# Shaping a nanobody against a DUF3574 protein

The target is a DUF3574 domain-containing protein from *Fictibacillus macauensis* ZFHKF-1, possibly just one domain of it. The site is mostly helical, with charged side chains flanking a hydrophobic patch. All structures and binding effects described here are predicted rather than measured.

Target sequence: MGQFKTGVTQGFNFTTGTNYRITVGINDGDTNCQPIPTAQALAYIERVCSVTFPNGYTVLESVTGYTDRRTGRPYVQTSFVIIVLNTTEAEVLECVSLYSQRFNQRILVERTRVDYTYYK

Starting nanobody: QVQLVESGGGLVQPRGSLRLSCAASGFTSDDYRISWYRQAPGKEREMVSTIFAFTDYTNYSDSVKGRFTISRDNAKNTVYLHMNSLKPEDTAVYYCNARTPGASPWGQGTQVTVSS

Predicted complex (target, then binder):
Amino acid sequence: MGQFKTGVTQGFNFTTGTNYRITVGINDGDTNCQPIPTAQALAYIERVCSVTFPNGYTVLESVTGYTDRRTGRPYVQTSFVIIVLNTTEAEVLECVSLYSQRFNQRILVERTRVDYTYYK
Amino acid sequence: QVQLVESGGGLVQPRGSLRLSCAASGFTSDDYRISWYRQAPGKEREMVSTIFAFTDYTNYSDSVKGRFTISRDNAKNTVYLHMNSLKPEDTAVYYCNARTPGASPWGQGTQVTVSS
Repeated sequence: MGQFKTGVTQGFNFTTGTNYRITVGINDGDTNCQPIPTAQALAYIERVCSVTFPNGYTVLESVTGYTDRRTGRPYVQTSFVIIVLNTTEAEVLECVSLYSQRFNQRILVERTRVDYTYYK
Repeated sequence: QVQLVESGGGLVQPRGSLRLSCAASGFTSDDYRISWYRQAPGKEREMVSTIFAFTDYTNYSDSVKGRFTISRDNAKNTVYLHMNSLKPEDTAVYYCNARTPGASPWGQGTQVTVSS
């Protein structure tokens, strides 16, 4: 942020890009139990991200829940949200394929067009 | 310092086969991913295939799936691209790229030319 001019506020200089948000629960998709300790799951998630997304990534620990429509039973699990900007669909597919394999879990992938900038 | 050297390019007839090598040095752990890319004249560089050092995952672009196979030899720190059923549209400079937590080096490339 530079100095303000009289009557004009300096603004951001945005770039348009594509943002991916990946949500992966770490309960096993068949048993609904968590077979991998949270710290170990996070370590694997970061290991894949660190070699797949050189332009950066963000990992958030989260909780996801849903209700089984047949039984009415609620389920809650530890999850991770991975946010990646400036990547390719192919790299995201590599990442989610590895997580699907490691955690035996369906993975939510969201793609949005965003305006972004890095403020200095 | 991670360094990559490609080799194995050359001139080959259509439907022929070729094996490219990407010899890697300077890795301090198996936290890396190796990809082959290619670039034809006047075209954008495109991903061909990827392999991870620490898991069994591999992938391929649709244009090469079923014809190319990526593999690794951990004892030699070398990744191979086995190219079969080659077509004129496979003509390009082939590059390997490593991605590690600290660096993403490229090789200098090796020319593959498929002619009739």

Numbering is sequential along each chain and follows no antibody scheme. The target's patch includes V48, V51 and L98, bordered by basic R47 and acidic E91 and E94. Every substitution is in the nanobody, and each variant is compared with the parent, the best design so far.

## 1. F54Q + R99K

In CDR2, F54 rests against target R47, V48 and V51. In CDR3, R99 forms a salt bridge with E91, hydrogen-bonds to the T52 backbone and touches P54. Computed binding drops sharply, and no reliable pose emerges. Glutamine gives up an aromatic surface and lysine offers fewer hydrogen-bond donors, so either could be responsible.

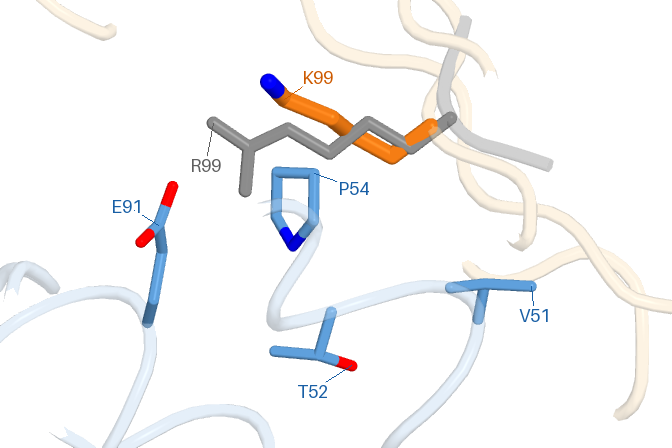
R99K laid onto the parent's pose near V51, T52, P54 and E91, with the old side chain gray, the new one orange and target residues blue. Here and below, any dashes link polar atoms that lie close in one sampled model; some don't hold up in repeat predictions, and the text doesn't count them.

## 2. D31Y

CDR1's D31 lies against target R47 and pairs with its charge. The variant is far inferior by the score, with no dependable placement. A neutral ring cannot replace the salt bridge and may be too bulky here.

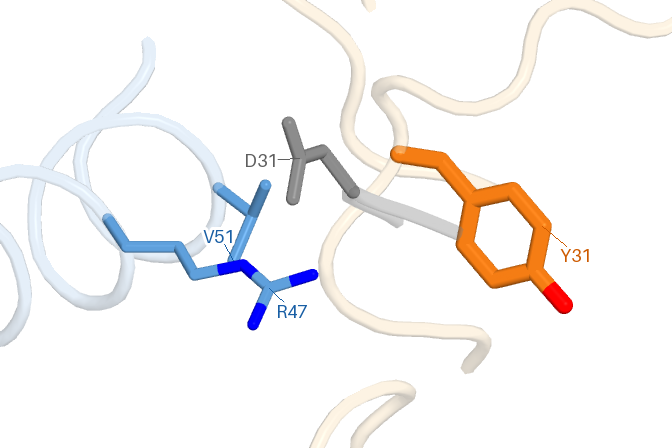
D31Y overlaid on the parent's pose beside target R47 and V51.

## 3. D30M + D31E

Both CDR1 aspartates form salt bridges with target R47. Computed binding goes down steeply, and the pose becomes uncertain. Methionine removes one charge and glutamate pushes the other farther out, but their effects cannot be separated.

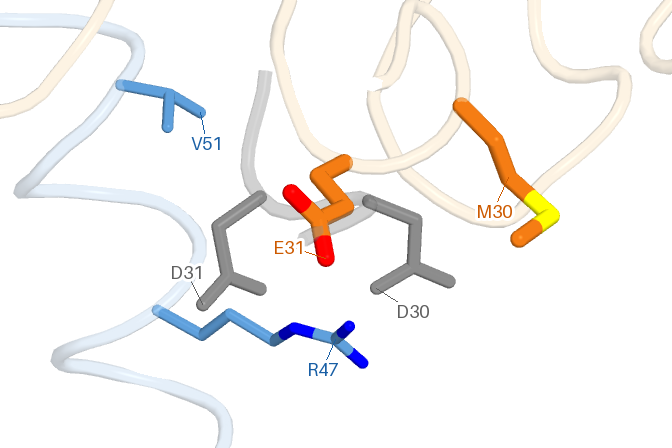
D30M + D31E on the parent's pose, with target R47 and V51.

## 4. Y32Q + N59R

Y32 in CDR1 only grazes target V51, and N59 in CDR2 only grazes E94. Computed binding goes up, making this variant the parent.

Q32 stays peripheral, while R59 lies against E94 and forms a salt bridge. Nanobody F54 gains contact with target Y44, and nanobody T50 loses its hydrogen bond to E94. The new charge pair is a plausible cause, though this variant does not isolate it.

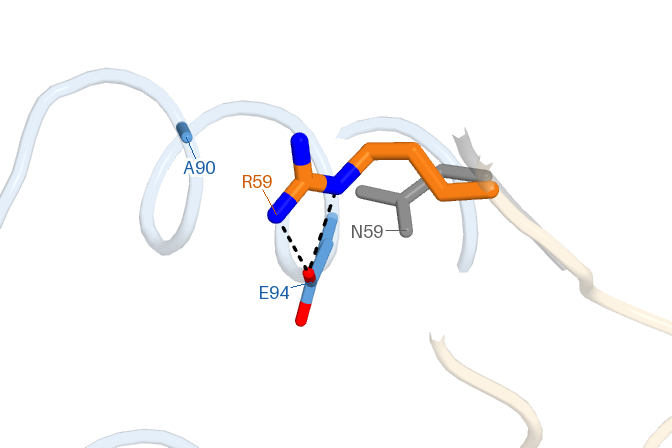
N59R beside target A90 and E94.

## 5. D31W

D31 supplies one of the negative charges paired with target R47. With tryptophan, the design is much inferior by the score and cannot be placed confidently. As with tyrosine, aromatic bulk seems a poor exchange for a small acid.

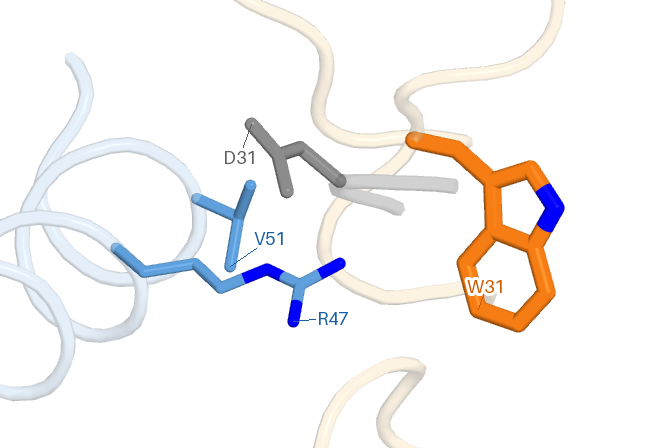
D31W superimposed on the parent's pose near target R47 and V51.

## 6. R33H + S104Y

In this parent, CDR1's R33 touches target V51 and forms a salt bridge with E94, while CDR3's S104 just brushes P54. A large fall in computed binding follows, without a trustworthy pose. Short, mostly neutral histidine probably loses the charge pair, but the added tyrosine could also interfere.

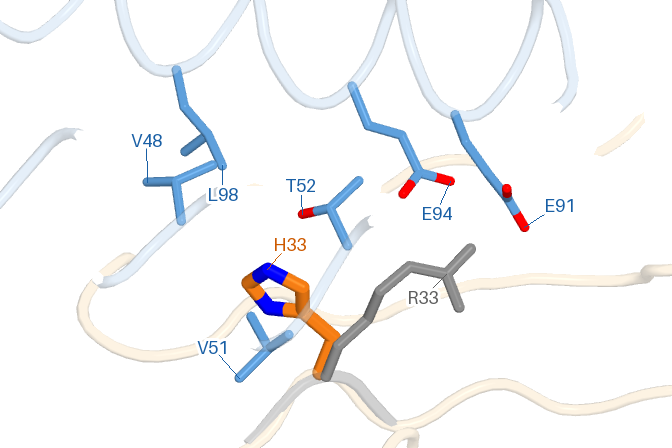
R33H on the parent's pose among target V48, V51, T52, E91, E94 and L98.

## 7. F52W

F52 in CDR2 sits centrally, against target V51, E94 and L98. The variant is superior by the score and becomes the parent.

W52 keeps those contacts, reaches V48 and hydrogen-bonds to E94. The indole likely suits this spot by covering more hydrophobic surface while offering an NH to the neighboring acid.

Nearby, nanobody T55 now touches and hydrogen-bonds to target Y44, and R33 settles against E94. Nanobody R33 and F54 lose contact with V51, and D31 loses its packing against R47.

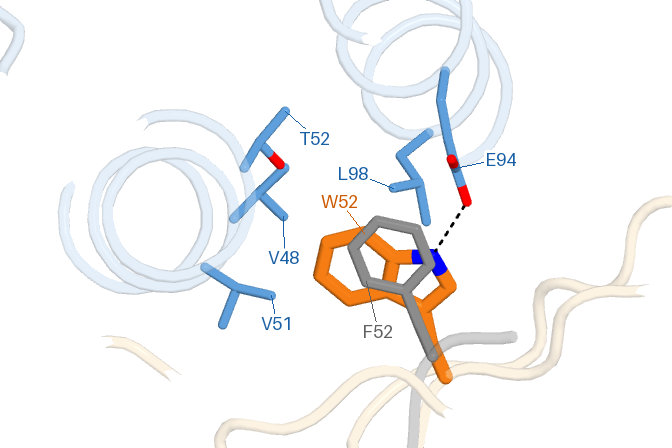
F52W with target V48, V51, T52, E94 and L98.

## 8. Y57H

CDR2's Y57 lies across target E94, S97 and L98. Computed binding goes down.

H57 touches S97, L98 and Q101 and hydrogen-bonds to all three, to L98 through its backbone. Nanobody T50 regains its bond to E94, but R33 and W52 lose their polar links to that residue. The new hydrogen bonds apparently do not make up for a smaller ring and disturbed neighbors.

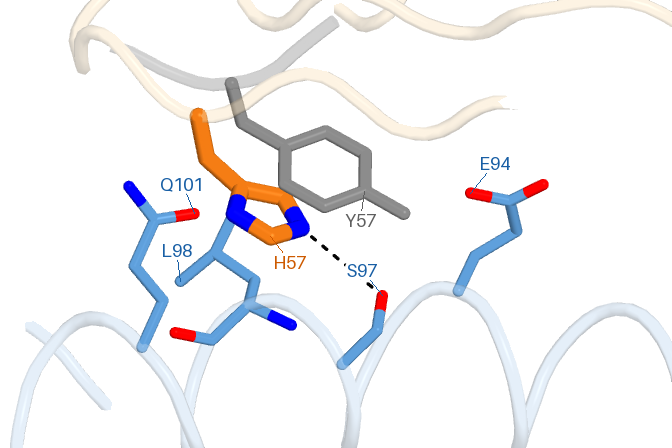
Y57H alongside target E94, S97, L98 and Q101.

## 9. Y57D

The parent retains tyrosine's ring against target E94, S97 and L98. Aspartate proves far inferior by the score, leaving the pose unresolved. It probably sacrifices the ring's packing while bringing a repelling charge near E94.

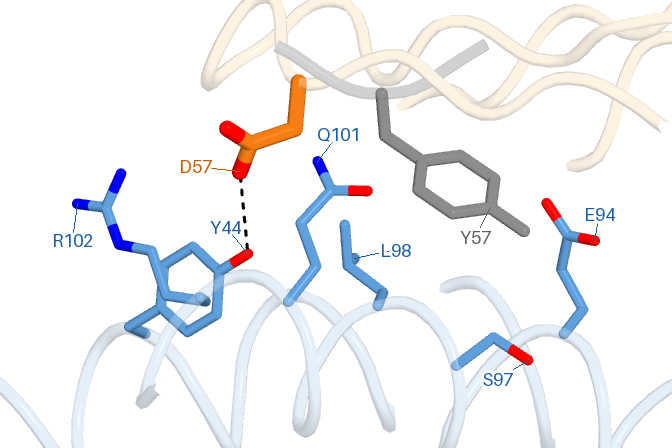
Y57D with target Y44, E94, S97, L98, Q101 and R102.

## 10. D30V

D30 in CDR1 forms a salt bridge with target R47. Computed binding declines.

V30 scarcely reaches R47, although nanobody D56 and Y57 pick up contacts with Q101. The lost charge pair is the likely cost. The complex still holds a pose, suggesting that position 30 is more forgiving than 31.

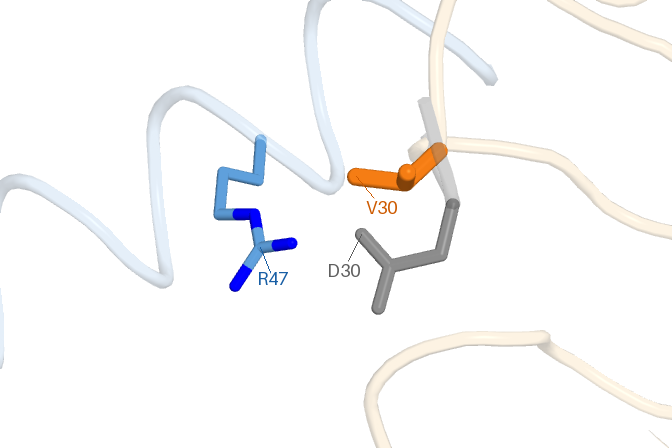
D30V next to target R47.

## 11. W52L + Y57R

W52 covers target V48, V51, E94 and L98 and hydrogen-bonds to E94, while Y57 covers E94, S97 and L98. By the score, the variant is greatly inferior, and its placement is unreliable. Removing both rings presumably strips away much of the central packing, though each one's share is unknown.

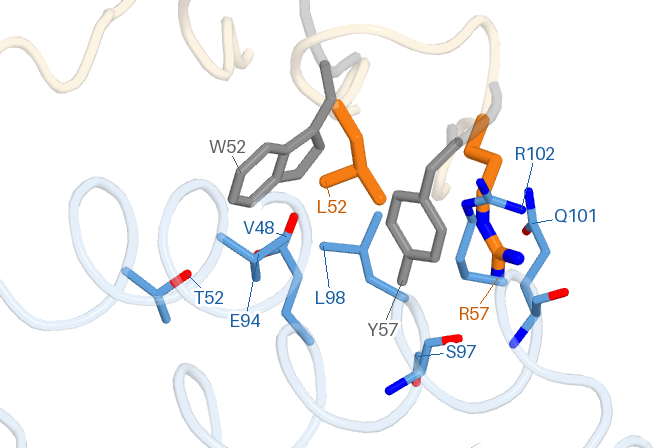
W52L + Y57R laid onto the parent's pose near target V48, T52, E94, S97, L98, Q101 and R102.

## 12. R59H

R59 in CDR2 pairs with target E94. Computed binding falls a long way, and no convincing pose remains. Like the original asparagine, histidine probably lacks the reach and steady positive charge for this salt bridge.

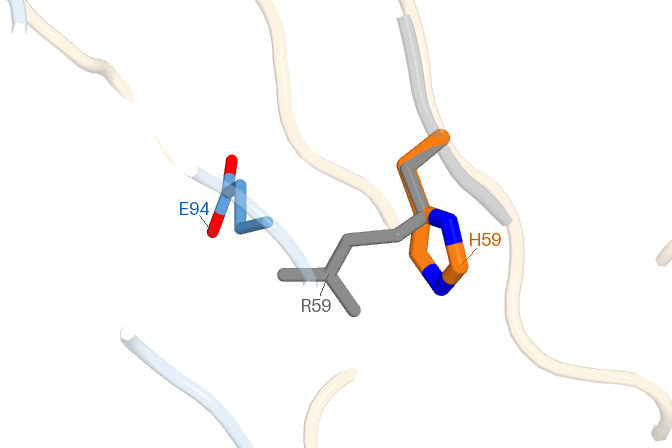
R59H overlaid on the parent's pose beside target E94.

## 13. W52V

W52 spans target V48, V51 and L98 and donates a hydrogen bond to E94. Valine leaves the design far inferior by the score, with an uncertain pose. Hydrophobicity alone seems insufficient, as the preference for tryptophan over phenylalanine, and both over valine, follows size.

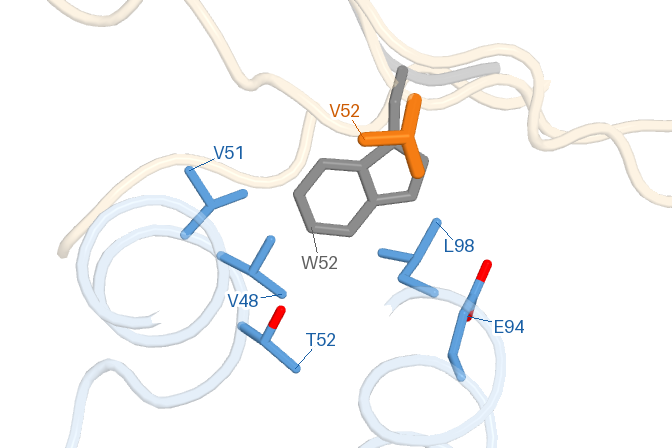
W52V among target V48, V51, T52, E94 and L98.

## 14. R99Q

R99 now touches target V51, hydrogen-bonds to the T52 backbone and forms a salt bridge with E91. Computed binding goes down substantially.

Q99 rests against V51 and P54 but makes neither polar link, and nanobody T55 loses its contacts with Y44. Arginine's long, charged side chain likely matters because it ties E91 and the backbone together.

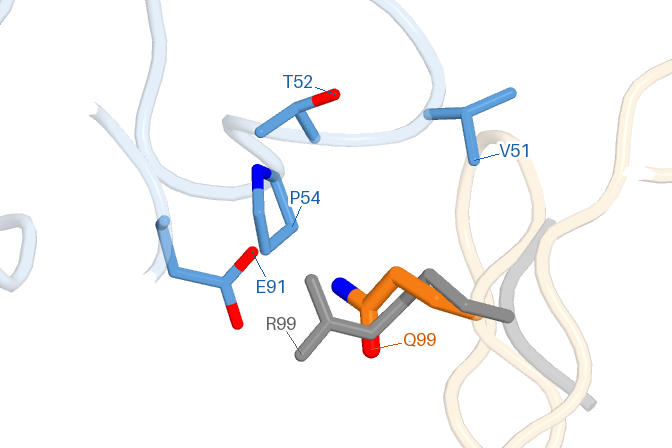
R99Q with target V51, T52, P54 and E91.

## 15. Q32Y

Q32 makes only glancing contact with target V51, and this substitution restores the starting residue. The variant is superior by the score and takes over as parent.

Y32 is just as peripheral, so the contacts do not explain the gain. The result does suggest that N59R drove the improvement in variant 4.

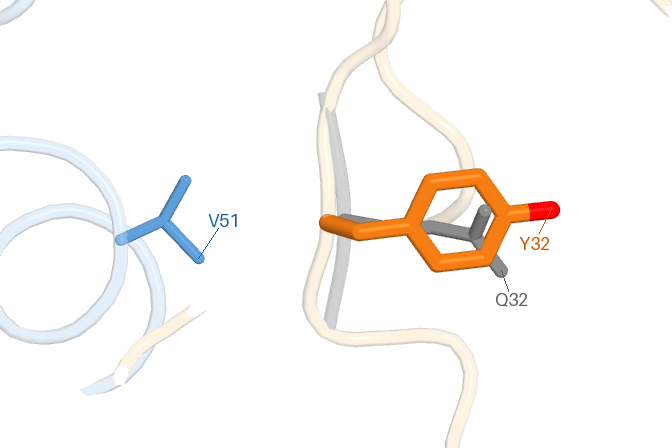
Q32Y near target V51.

## 16. R33Y + R99V

Both arginines form salt bridges with target E91 in this parent, and R99 also contacts V51 and the T52 backbone. Computed binding plunges, with no credible pose. E91 presumably loses both charged partners, but neither substitution can be blamed individually.

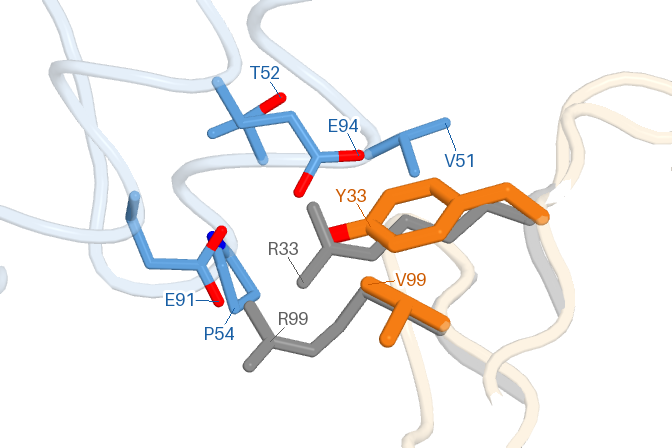
R33Y + R99V on the parent's pose near target V51, T52, P54, E91 and E94.

## The resulting design

Variant 15 is the best overall, far superior to the start by the score and with a confidently predicted interface. Since position 32 has reverted, it differs from the start only by F52W + N59R.

Final nanobody: QVQLVESGGGLVQPRGSLRLSCAASGFTSDDYRISWYRQAPGKEREMVSTIWAFTDYTRYSDSVKGRFTISRDNAKNTVYLHMNSLKPEDTAVYYCNARTPGASPWGQGTQVTVSS

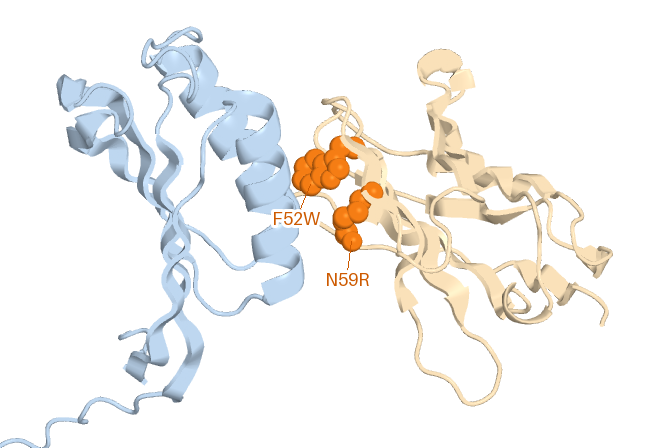
The final complex, with the target pale blue, the nanobody pale orange and side chains that differ from the start as orange spheres.

## What this target wants

The predictions favor an aromatic center in CDR2. Tryptophan at 52 covers target V48, V51 and L98 and hydrogen-bonds to E94, while tyrosine at 57 lies on S97 and L98. Nanobody F54 and T55 extend the contact to Y44, though neither is tested alone.

Around this center, they favor complementary charges: aspartates at 30 and 31 for target R47, arginine at 59 for E94, and arginine at 99 for E91 and the T52 backbone. Nanobody R33 also pairs with E91, but is only ever changed alongside another residue. Tyrosine is preferred to glutamine at 32, for unclear reasons.

The predictions argue against shrinking the rings at 52 and 57, placing an acid at 57, putting bulky aromatics at 31, or trading the salt bridges for neutral side chains.